The binder covers several helices and the adjoining loops of yeast mitochondrial Cx9C motif-containing protein 4, a surface that mixes hydrophobic, polar and charged side chains. Every structure and binding effect described here is computed, not measured.

Target sequence: MSNPCQKEACAIQDCLLSHQYDDAKCAKVIDQLYICCSKFYNDNGKDSRSPCCPLPSLLELKMKQRKLTPGDS

Starting binder, an antibody Fv: VH: QVQLVQSGAEVKKPGSSVKVSCKASGGNFSVAEIHWVRQAPGQGLEWMGGIYLYSKKADYNQRFKGRVTITADESTSTAYMELSSLRSEDTAVYYCARLYGPIPYEGDKDYWGQGTLVTVSS VL: DIVMTQTPLSLSVTPGQPASISCRSSQSLLSGNGDTLLHWYLQKPGQSPQLLIYFASNRDSGVPDRFSGSGSGTDFTLKISRVEAEDVGVYYCMQNRRRPITFGQGTKLEIK

Structure prediction before any mutation:
């Protein structure tokens, strides 16, 4: 059993632990989490929650900073 | 409300080991990392290591790597820290904690357990 | 390891007066995500540490606005605009930018 986007969150854990927590080296897998979370909110509404996803307003900010398109998978 | 509740105080002999528990409740911990931080009497805070409760992947401060084992039971949302080959210098309060990390997960808040006093007397 | 250096290590303040605590890191605490992974804690006598400021400048929920954090890169400051009796304890800065996680030595604040 898994939460929405848990696979993506676990991939980030593996990456961070492999790089002494240097998140800059994990940008690709972090972007994949944001993309997954955007699709989650698009499919289920912005009142839906996953422990693996930022809240919608923070997600939007992070995706804009990363130049990611909402719902892009 | 998120709570981290630790096992009770312990008195140990040099050379033995101690295992402290930390039960997390009041939230979803599927991406949570539980950290262990100790504080010797009158001293500062020292990070020992941490574990992701569900994936059970642990990370250690190299200063303790040979003596510290951190484990988790995801079914009870409980983390454990075991410190072996105890010395009097290991007398400290041992805390478990959730700490802010680089990924802004929902509900990822900083919170500390009440602490567990471990006294090592010769 | 990232070394965290606090000054002063001890501070005695008349009630109602300001206080300022410095924390310096041996490496930048700016993450690849743009957040500065520097946090401030207060440990009141006999209690667990409690978060005051996260990401260098954000007050945690319930923290009075007389507490403020500032700084970037490697130099950080915690300020208390008017010290009150309940502010007594030891203040720690902490970085979570790289492993191992490290703390400053602590600054003990007393009322005189």
């Amino acid at each position: 059993m898994s939460n929405p986007c848990q696979k993506e969150a676990c991939a980030i854990q593996d990456c961070l632990l492999s790089h002494q927590y240097d998140d800059a080296k994990c940008a690709k897998v972090i972007d994949q989490l944001y993309i997954c979370c955007s699709k989650f909110y698009n499919d289920n509404g912005k009142d839906s929650r996953s422990p693996c996803c930022p809240l919608p307003s923070l997600l939007e900010l992070k995706m804009k900073q990363r130049k990611l398109t909402p719902g892009d998978s | 409300q998120v709570q981290l509740v630790q096992s009770g105080a312990e008195v140990k002999k040099p050379g033995s080991s101690v295992k402290v528990s930390c039960k997390a409740s009041g939230g979803n911990f599927s991406v949570a990392e539980i950290h262990w931080v100790r504080q010797a009497p009158g001293q500062g805070l020292e990070w020992m290591g941490g574990i992701y409760l569900y994936s059970k992947k642990a990370d250690y401060n190299q200063r303790f790597k040979g003596r510290v084992t951190i484990t988790a039971d995801e079914s009870t949302s409980t983390a454990y820290m075991e410190l072996s080959s105890l010395r009097s210098e290991d007398t400290a309060v041992y805390y478990c904690a959730r700490l802010y990390g680089p990924i802004p997960y929902e509900g990822d808040k900083d919170y500390w357990g009440q602490g567990t006093l471990v006294t090592v007397s010769s | 390891d990232i070394v965290m250096t606090q000054t002063p290590l001890s501070l005695s303040v008349t009630p109602g007066q300001p206080a300022s605590i410095s924390c310096r890191s041996s490496q930048s605490l700016l993450s690849g995500n743009g957040d500065t992974l520097l946090h401030w804690y207060l440990q009141k006598p006999g209690q667990s540490p409690q978060l005051l400021i996260y990401f260098a400048s954000n007050r945690d929920s319930g923290v009075p606005d007389r507490f403020s954090g500032s700084g970037s890169g490697t130099d950080f400051t915690l300020k208390i605009s008017r010290v009150e009796a309940e502010d007594v304890g030891v203040y720690y800065c902490m970085q979570n930018r790289r492993r191992p996680i490290t703390f400053g030595q602590g600054t003990k604040l007393e009322i005189k």

Binder residues are marked HC for the heavy chain or LC for the light chain, and unmarked residues belong to the target. Numbering is sequential along each chain and follows no antibody scheme. Each mutant is made from and compared with the baseline, the best design so far.

Does isoleucine in place of HC Ser55, which hydrogen-bonds to the target's Gln13, hurt binding? No, predicted binding is essentially unchanged, and the starting design remains the baseline. Isoleucine gives up the hydrogen bond and rests against Cys10, so a nonpolar contact may roughly repay the loss of a polar one.

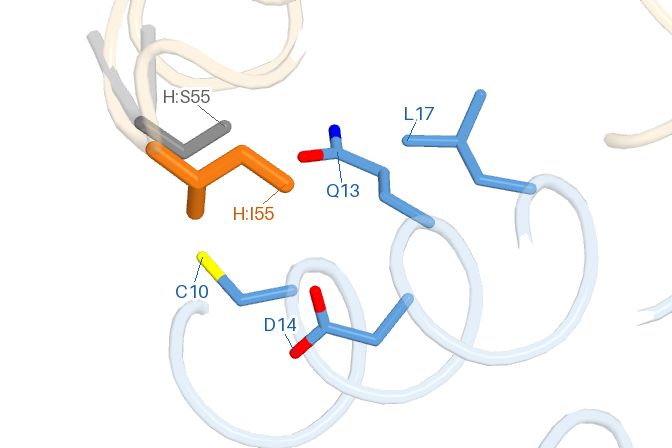
Isoleucine (orange) in place of HC Ser55 (gray), with the target's Cys10, Gln13, Asp14 and Leu17 in blue. Throughout, dashed lines are the polar contacts of just the one model drawn; a bond that most other predictions lack is treated as absent in the text.

Does tyrosine in place of HC Asn28, which lies against Pro51, make the association less stable? Yes, the modelled association becomes less stable. The ring still meets Pro51, while contacts shift elsewhere, including loss of the salt bridge from LC Arg97 to Asp22. Nothing local clearly explains the decline.

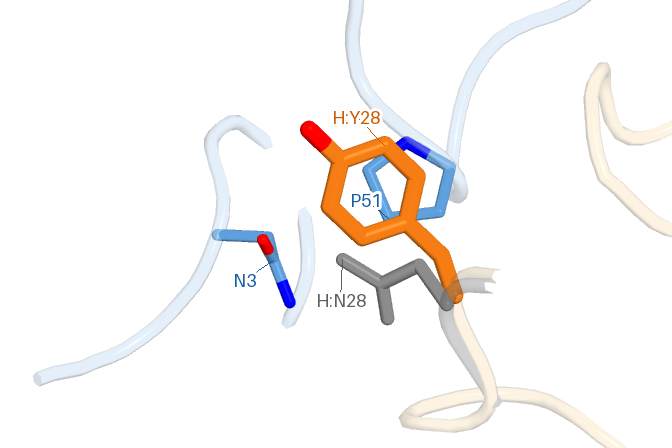
Tyrosine in place of HC Asn28, with Asn3 and Pro51.

Does tyrosine in place of HC Val31, which touches Cys52, leave affinity intact? No, predicted affinity drops sharply. Tyrosine adds contacts with Asn3, Gln6, Ala9 and Pro51, but HC Asn28 leaves Pro51, and HC Glu106 loses both Leu55 and its backbone hydrogen bond with Cys53. The bulky ring probably pushes this target loop out of register.

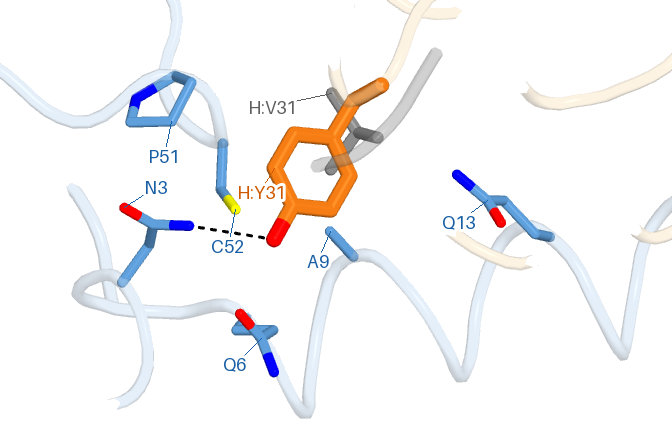
Tyrosine in place of HC Val31, with Asn3, Gln6, Ala9, Pro51 and Cys52.

Does it hurt binding to put phenylalanine in place of HC Tyr52, isoleucine in place of HC Ser55 and tyrosine in place of LC Arg97? In the baseline, the tyrosine touches Gln13 and Leu17 and hydrogen-bonds to Tyr21, the serine bonds to Gln13, and the arginine pairs with Asp22. Predicted binding is essentially unchanged, so the baseline stays. Phenylalanine meets the same partners without the hydrogen bond, isoleucine touches Cys10 and Gln13, and the new tyrosine only grazes the target. Added packing may offset the lost polar bonds.

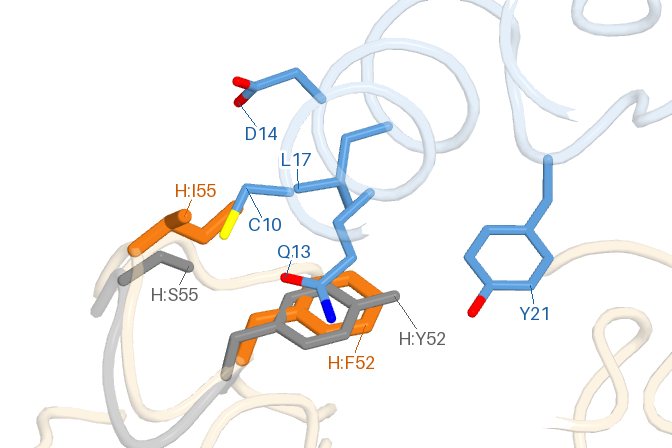
Phenylalanine in place of HC Tyr52 and isoleucine in place of HC Ser55, with Cys10, Gln13, Leu17 and Tyr21.

Does glutamine in place of HC Ser30, a hydrogen-bond partner of Asn3, make the association less stable? No, computed stability is about the same, and serine stays. The longer side chain keeps the bond and reaches Pro51, apparently for little net gain.

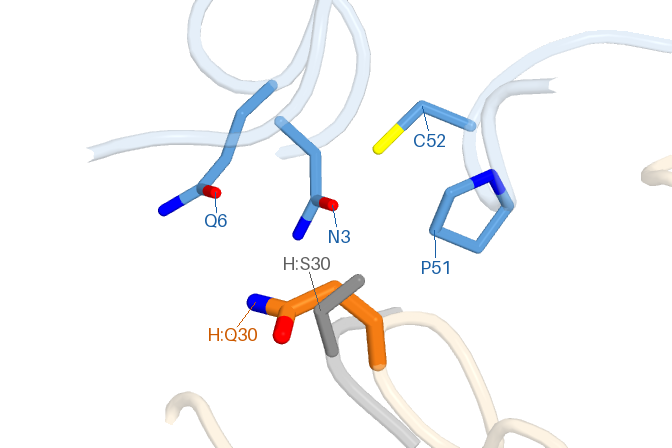
Glutamine in place of HC Ser30, with Asn3, Gln6 and Pro51.

Does leucine in place of LC Asn33, which touches Lys62 and bonds to Asp23 through its backbone, leave affinity intact? Yes, predicted affinity is intact, though leucine is not adopted. The backbone now bonds to both Asp23 and Lys62, and the side chain meets Ile30. Backbone bonds need no particular side chain, which may explain the tolerance.

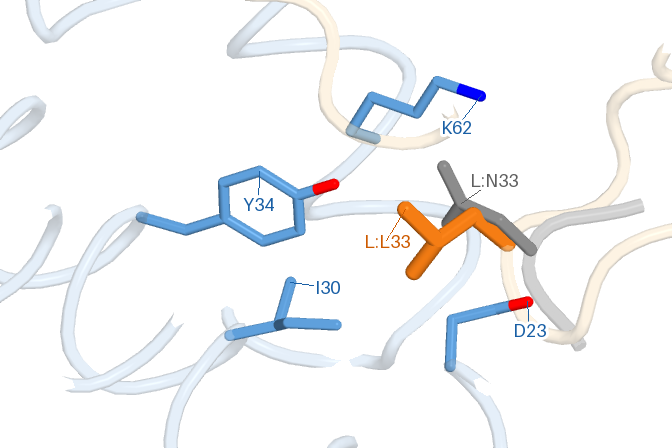
Leucine in place of LC Asn33, with Asp23, Ile30 and Lys62.

Does threonine in place of HC Ser55, together with methionine in place of LC Leu37, hurt binding? The serine bonds to Gln13, while the leucine has no lasting target contact. The pair is predicted to help slightly, and both substitutions enter the baseline. Threonine keeps the hydroxyl and its bond while adding a methyl group, and methionine likewise makes no lasting contact. The contacts reveal neither the reason for the gain nor which substitution supplies it.

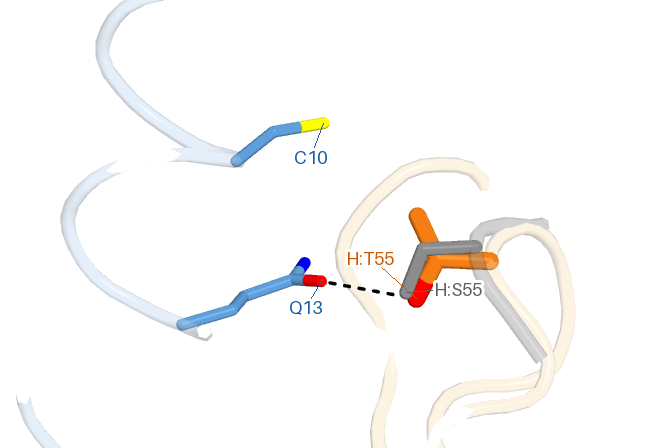
Threonine in place of HC Ser55, with Cys10 and Gln13.

Do alanine in place of HC Pro104 and glutamine in place of LC Arg98 make the association less stable? The proline nestles against Pro54, Leu58 and Lys62, and the arginine lies along Asp22. The modelled association does become less stable. Alanine only brushes Pro54 and Leu58, and glutamine hardly reaches Gln20 and Asp22. Thinner packing at either site could be responsible.

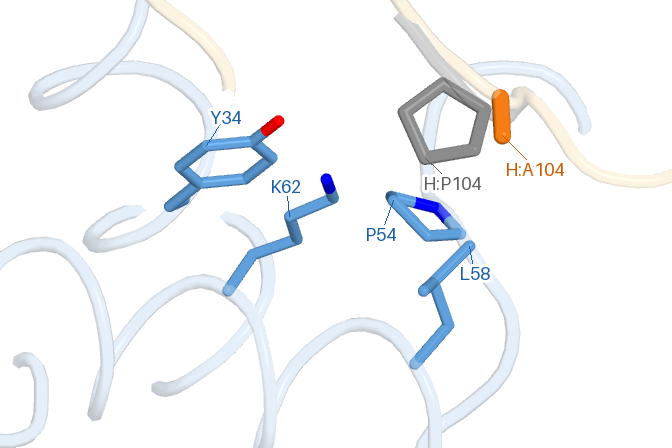
Alanine in place of HC Pro104, with Pro54, Leu58 and Lys62.

Is affinity left intact by asparagine in place of HC Thr55, tryptophan in place of HC Ile103 and lysine in place of LC Ser31? The threonine bonds to Gln13, the isoleucine sits against Ile12 and Ile30, and the serine skims Asp23. Predicted affinity drops steeply. This mutant cannot be placed reliably on the target, so its contacts are unknown. Tryptophan may be too large for the isoleucine's hydrophobic site, but the other substitutions could also contribute.

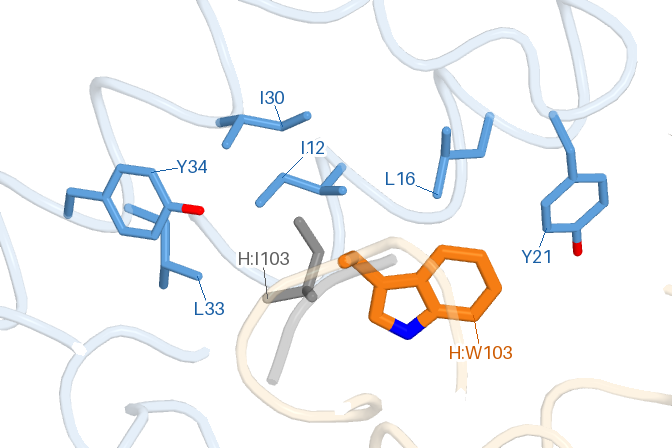
Tryptophan in place of HC Ile103, with Ile12, Leu16, Ile30 and Leu33.

Do glutamine in place of HC Ser30, which bonds to Asn3, and phenylalanine in place of HC Tyr105, which contacts Ala9, Leu33 and Cys52, hurt binding? Yes, they are predicted to hurt it. Glutamine now makes only glancing contact, and phenylalanine keeps Ala9 and Cys52 but loses Leu33. Since glutamine alone is neutral in the starting design, the missing tyrosine hydroxyl is the likelier cause, perhaps because it helps seat the ring.

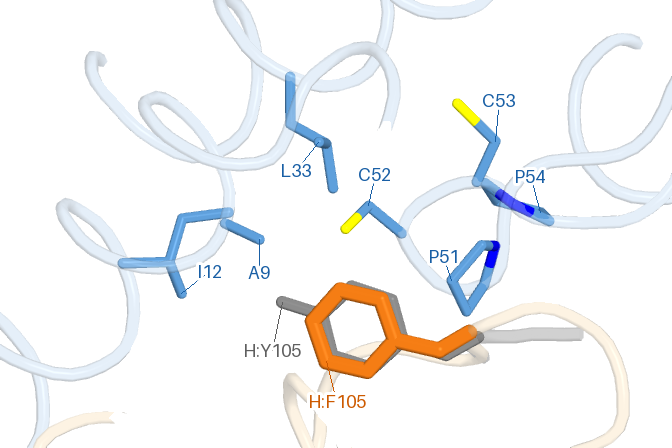
Phenylalanine in place of HC Tyr105, with Ala9, Leu33 and Cys52.

Do leucine in place of HC Asp59, which touches Leu17, and glutamine in place of LC Arg98, which touches Asp22, make the association less stable? Yes, computed stability falls. Leucine meets both Leu17 and Tyr21, but glutamine scarcely engages the target and HC Pro102 loses Tyr21. Both mutants carrying this glutamine fare worse, which casts suspicion on it without isolating its effect.

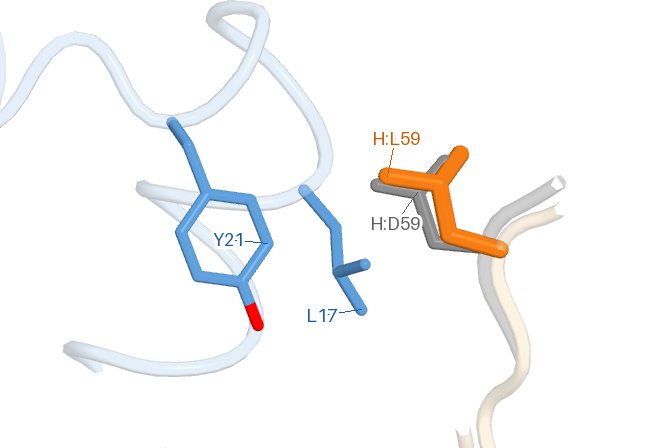
Leucine in place of HC Asp59, with Leu17 and Tyr21.

Do tyrosine in place of HC Thr55, which bonds to Gln13, and methionine in place of HC Pro102, which rests on Tyr21, leave affinity intact? No, predicted affinity drops. The new tyrosine touches Cys10 and bonds to Asp14, while HC Lys57 loses its salt bridge to that aspartate. Methionine contacts Tyr21 and Asp23. The cost may come from the displaced charge pair or from losing proline's restraint on the loop.

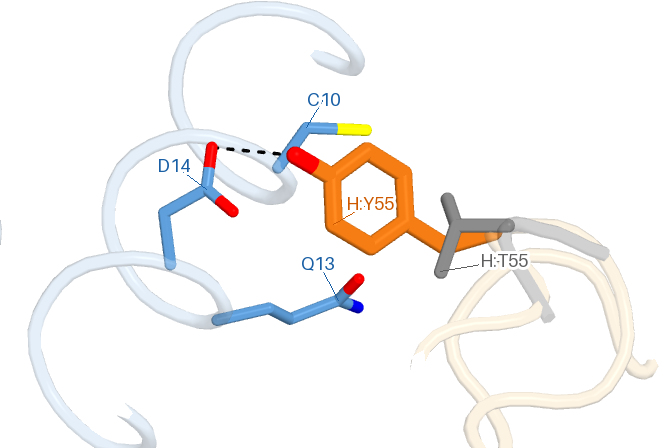
Tyrosine in place of HC Thr55, with Cys10, Gln13 and Asp14.

Does it hurt binding to put tyrosine in place of HC Asn28, phenylalanine in place of HC Glu33 and aspartate in place of HC Ile103? The asparagine touches Pro51, the glutamate hydrogen-bonds to Tyr21, and the isoleucine fits against Ile12 and Ile30. Predicted binding suffers badly. Tyrosine turns to Arg49, phenylalanine merely grazes Tyr21, and aspartate leaves both target isoleucines. A charge is probably unwelcome in that hydrophobic site, though the lost hydrogen bond may matter too, and the tyrosine is unfavorable even alone.

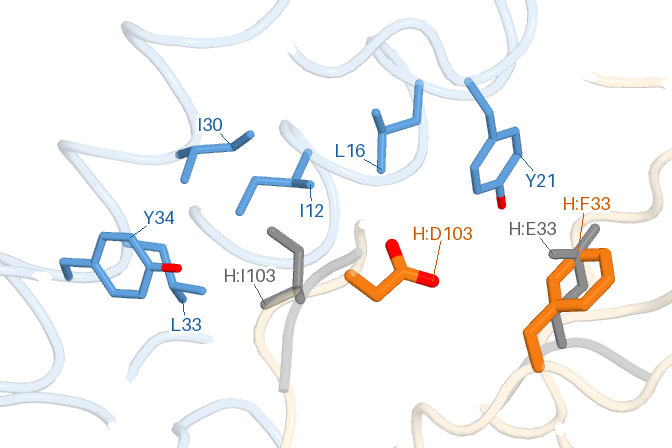
Aspartate in place of HC Ile103 and phenylalanine in place of HC Glu33, with Ile12, Tyr21 and Ile30.

Is the association less stable with isoleucine in place of HC Ser30, alanine in place of HC Glu106 and leucine in place of LC Arg98? The serine bonds to Asn3, the glutamate touches Leu55 and pairs backbone to backbone with Cys53, and the arginine contacts Asp22. The modelled association becomes more stable, and all three substitutions join the baseline. Isoleucine trades the hydrogen bond for packing against Gln6 and Pro51, while alanine and leucine preserve their predecessors' contacts. The gain may reflect that packing, or the removal of flexible, charged side chains that form no salt bridge to the target in the preceding baseline.

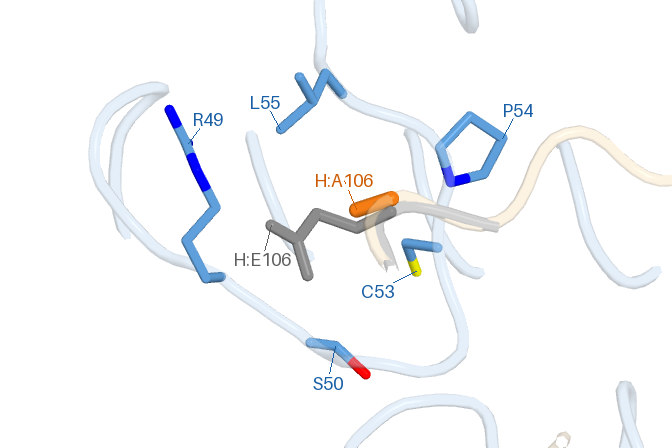
Alanine in place of HC Glu106, with Cys53, Pro54 and Leu55.

Does methionine in place of HC Pro104, which contacts Pro54, Leu58 and Lys62, leave affinity intact? Predicted affinity actually increases slightly, and this mutant becomes the baseline. Methionine keeps only Leu58, but HC Tyr105 gains contact with Cys53 and LC Asn33 with Lys62. A pliable hydrophobic residue here may let its neighbors settle closer.

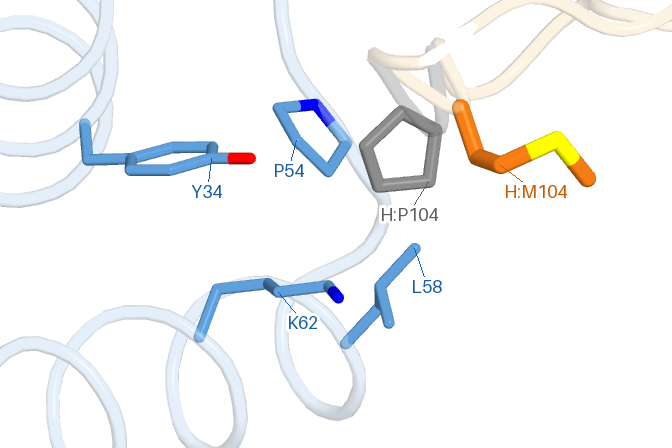
Methionine in place of HC Pro104, with Pro54, Leu58 and Lys62.

Does tryptophan in place of HC Pro102, which rests on Tyr21, hurt binding? Yes, it hurts predicted binding. Tryptophan keeps that contact and adds a hydrogen bond to Asp23, yet Tyr21 loses its side-chain bonds with HC Glu33 and LC Arg99, and HC Ile103 shifts from Ile30 to Leu33 and Tyr34. As with methionine here, a larger residue without proline's rigidity may unsettle the surrounding fit.

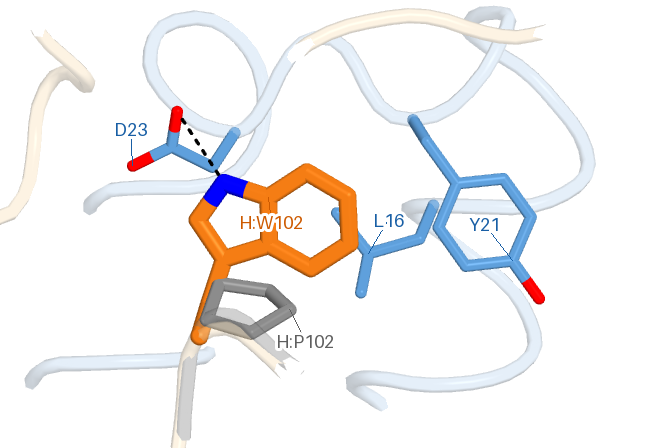
Tryptophan in place of HC Pro102, with Leu16, Tyr21 and Asp23.

The best design overall carries HC Ile30, HC Thr55, HC Met104, HC Ala106, LC Met37 and LC Leu98. It is predicted to bind far better than the starting design, and its interface is modelled with confidence.

Final sequence: VH: QVQLVQSGAEVKKPGSSVKVSCKASGGNFIVAEIHWVRQAPGQGLEWMGGIYLYTKKADYNQRFKGRVTITADESTSTAYMELSSLRSEDTAVYYCARLYGPIMYAGDKDYWGQGTLVTVSS VL: DIVMTQTPLSLSVTPGQPASISCRSSQSLLSGNGDTMLHWYLQKPGQSPQLLIYFASNRDSGVPDRFSGSGSGTDFTLKISRVEAEDVGVYYCMQNRLRPITFGQGTKLEIK

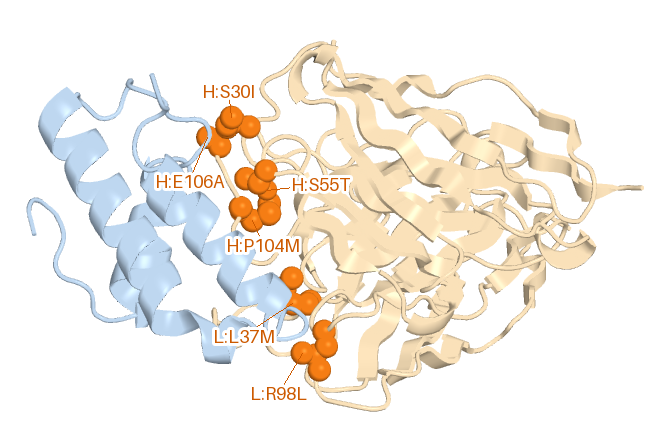
The final complex, with the target pale blue, the binder pale orange and the substituted side chains as orange spheres.

What does this target want from a binder? The predictions favor a hydrophobic center, with HC Ile103 against Ile12 and Ile30, HC Met104 against Leu58, and HC Tyr105, hydroxyl included, against Ala9, Leu33 and Cys52. Beside them, the small HC Ala106 suffices for the backbone bond to Cys53. Compact residues suit HC positions 28, 31 and 102, and aliphatic ones fit HC position 30 and LC position 98, at least in combination.

Around that center, the favored design keeps hydrogen bonds to Tyr21 from HC Glu33, HC Tyr52 and LC Arg99, and to Gln13 from HC Thr55. Salt bridges join HC Lys57 to Asp14, LC Asp35 to Lys62 and LC Arg97 to Asp22. The bonds from HC positions 52 and 55 and LC position 97 appear exchangeable for packing.

The predictions disfavor large aromatic rings at HC positions 28, 31 and 102. Less certainly, because these substitutions come with others, they disfavor charge or great bulk at HC position 103, alanine at HC position 104 and glutamine at LC position 98. On this surface, a new contact seems worth little if it dislodges those already in place.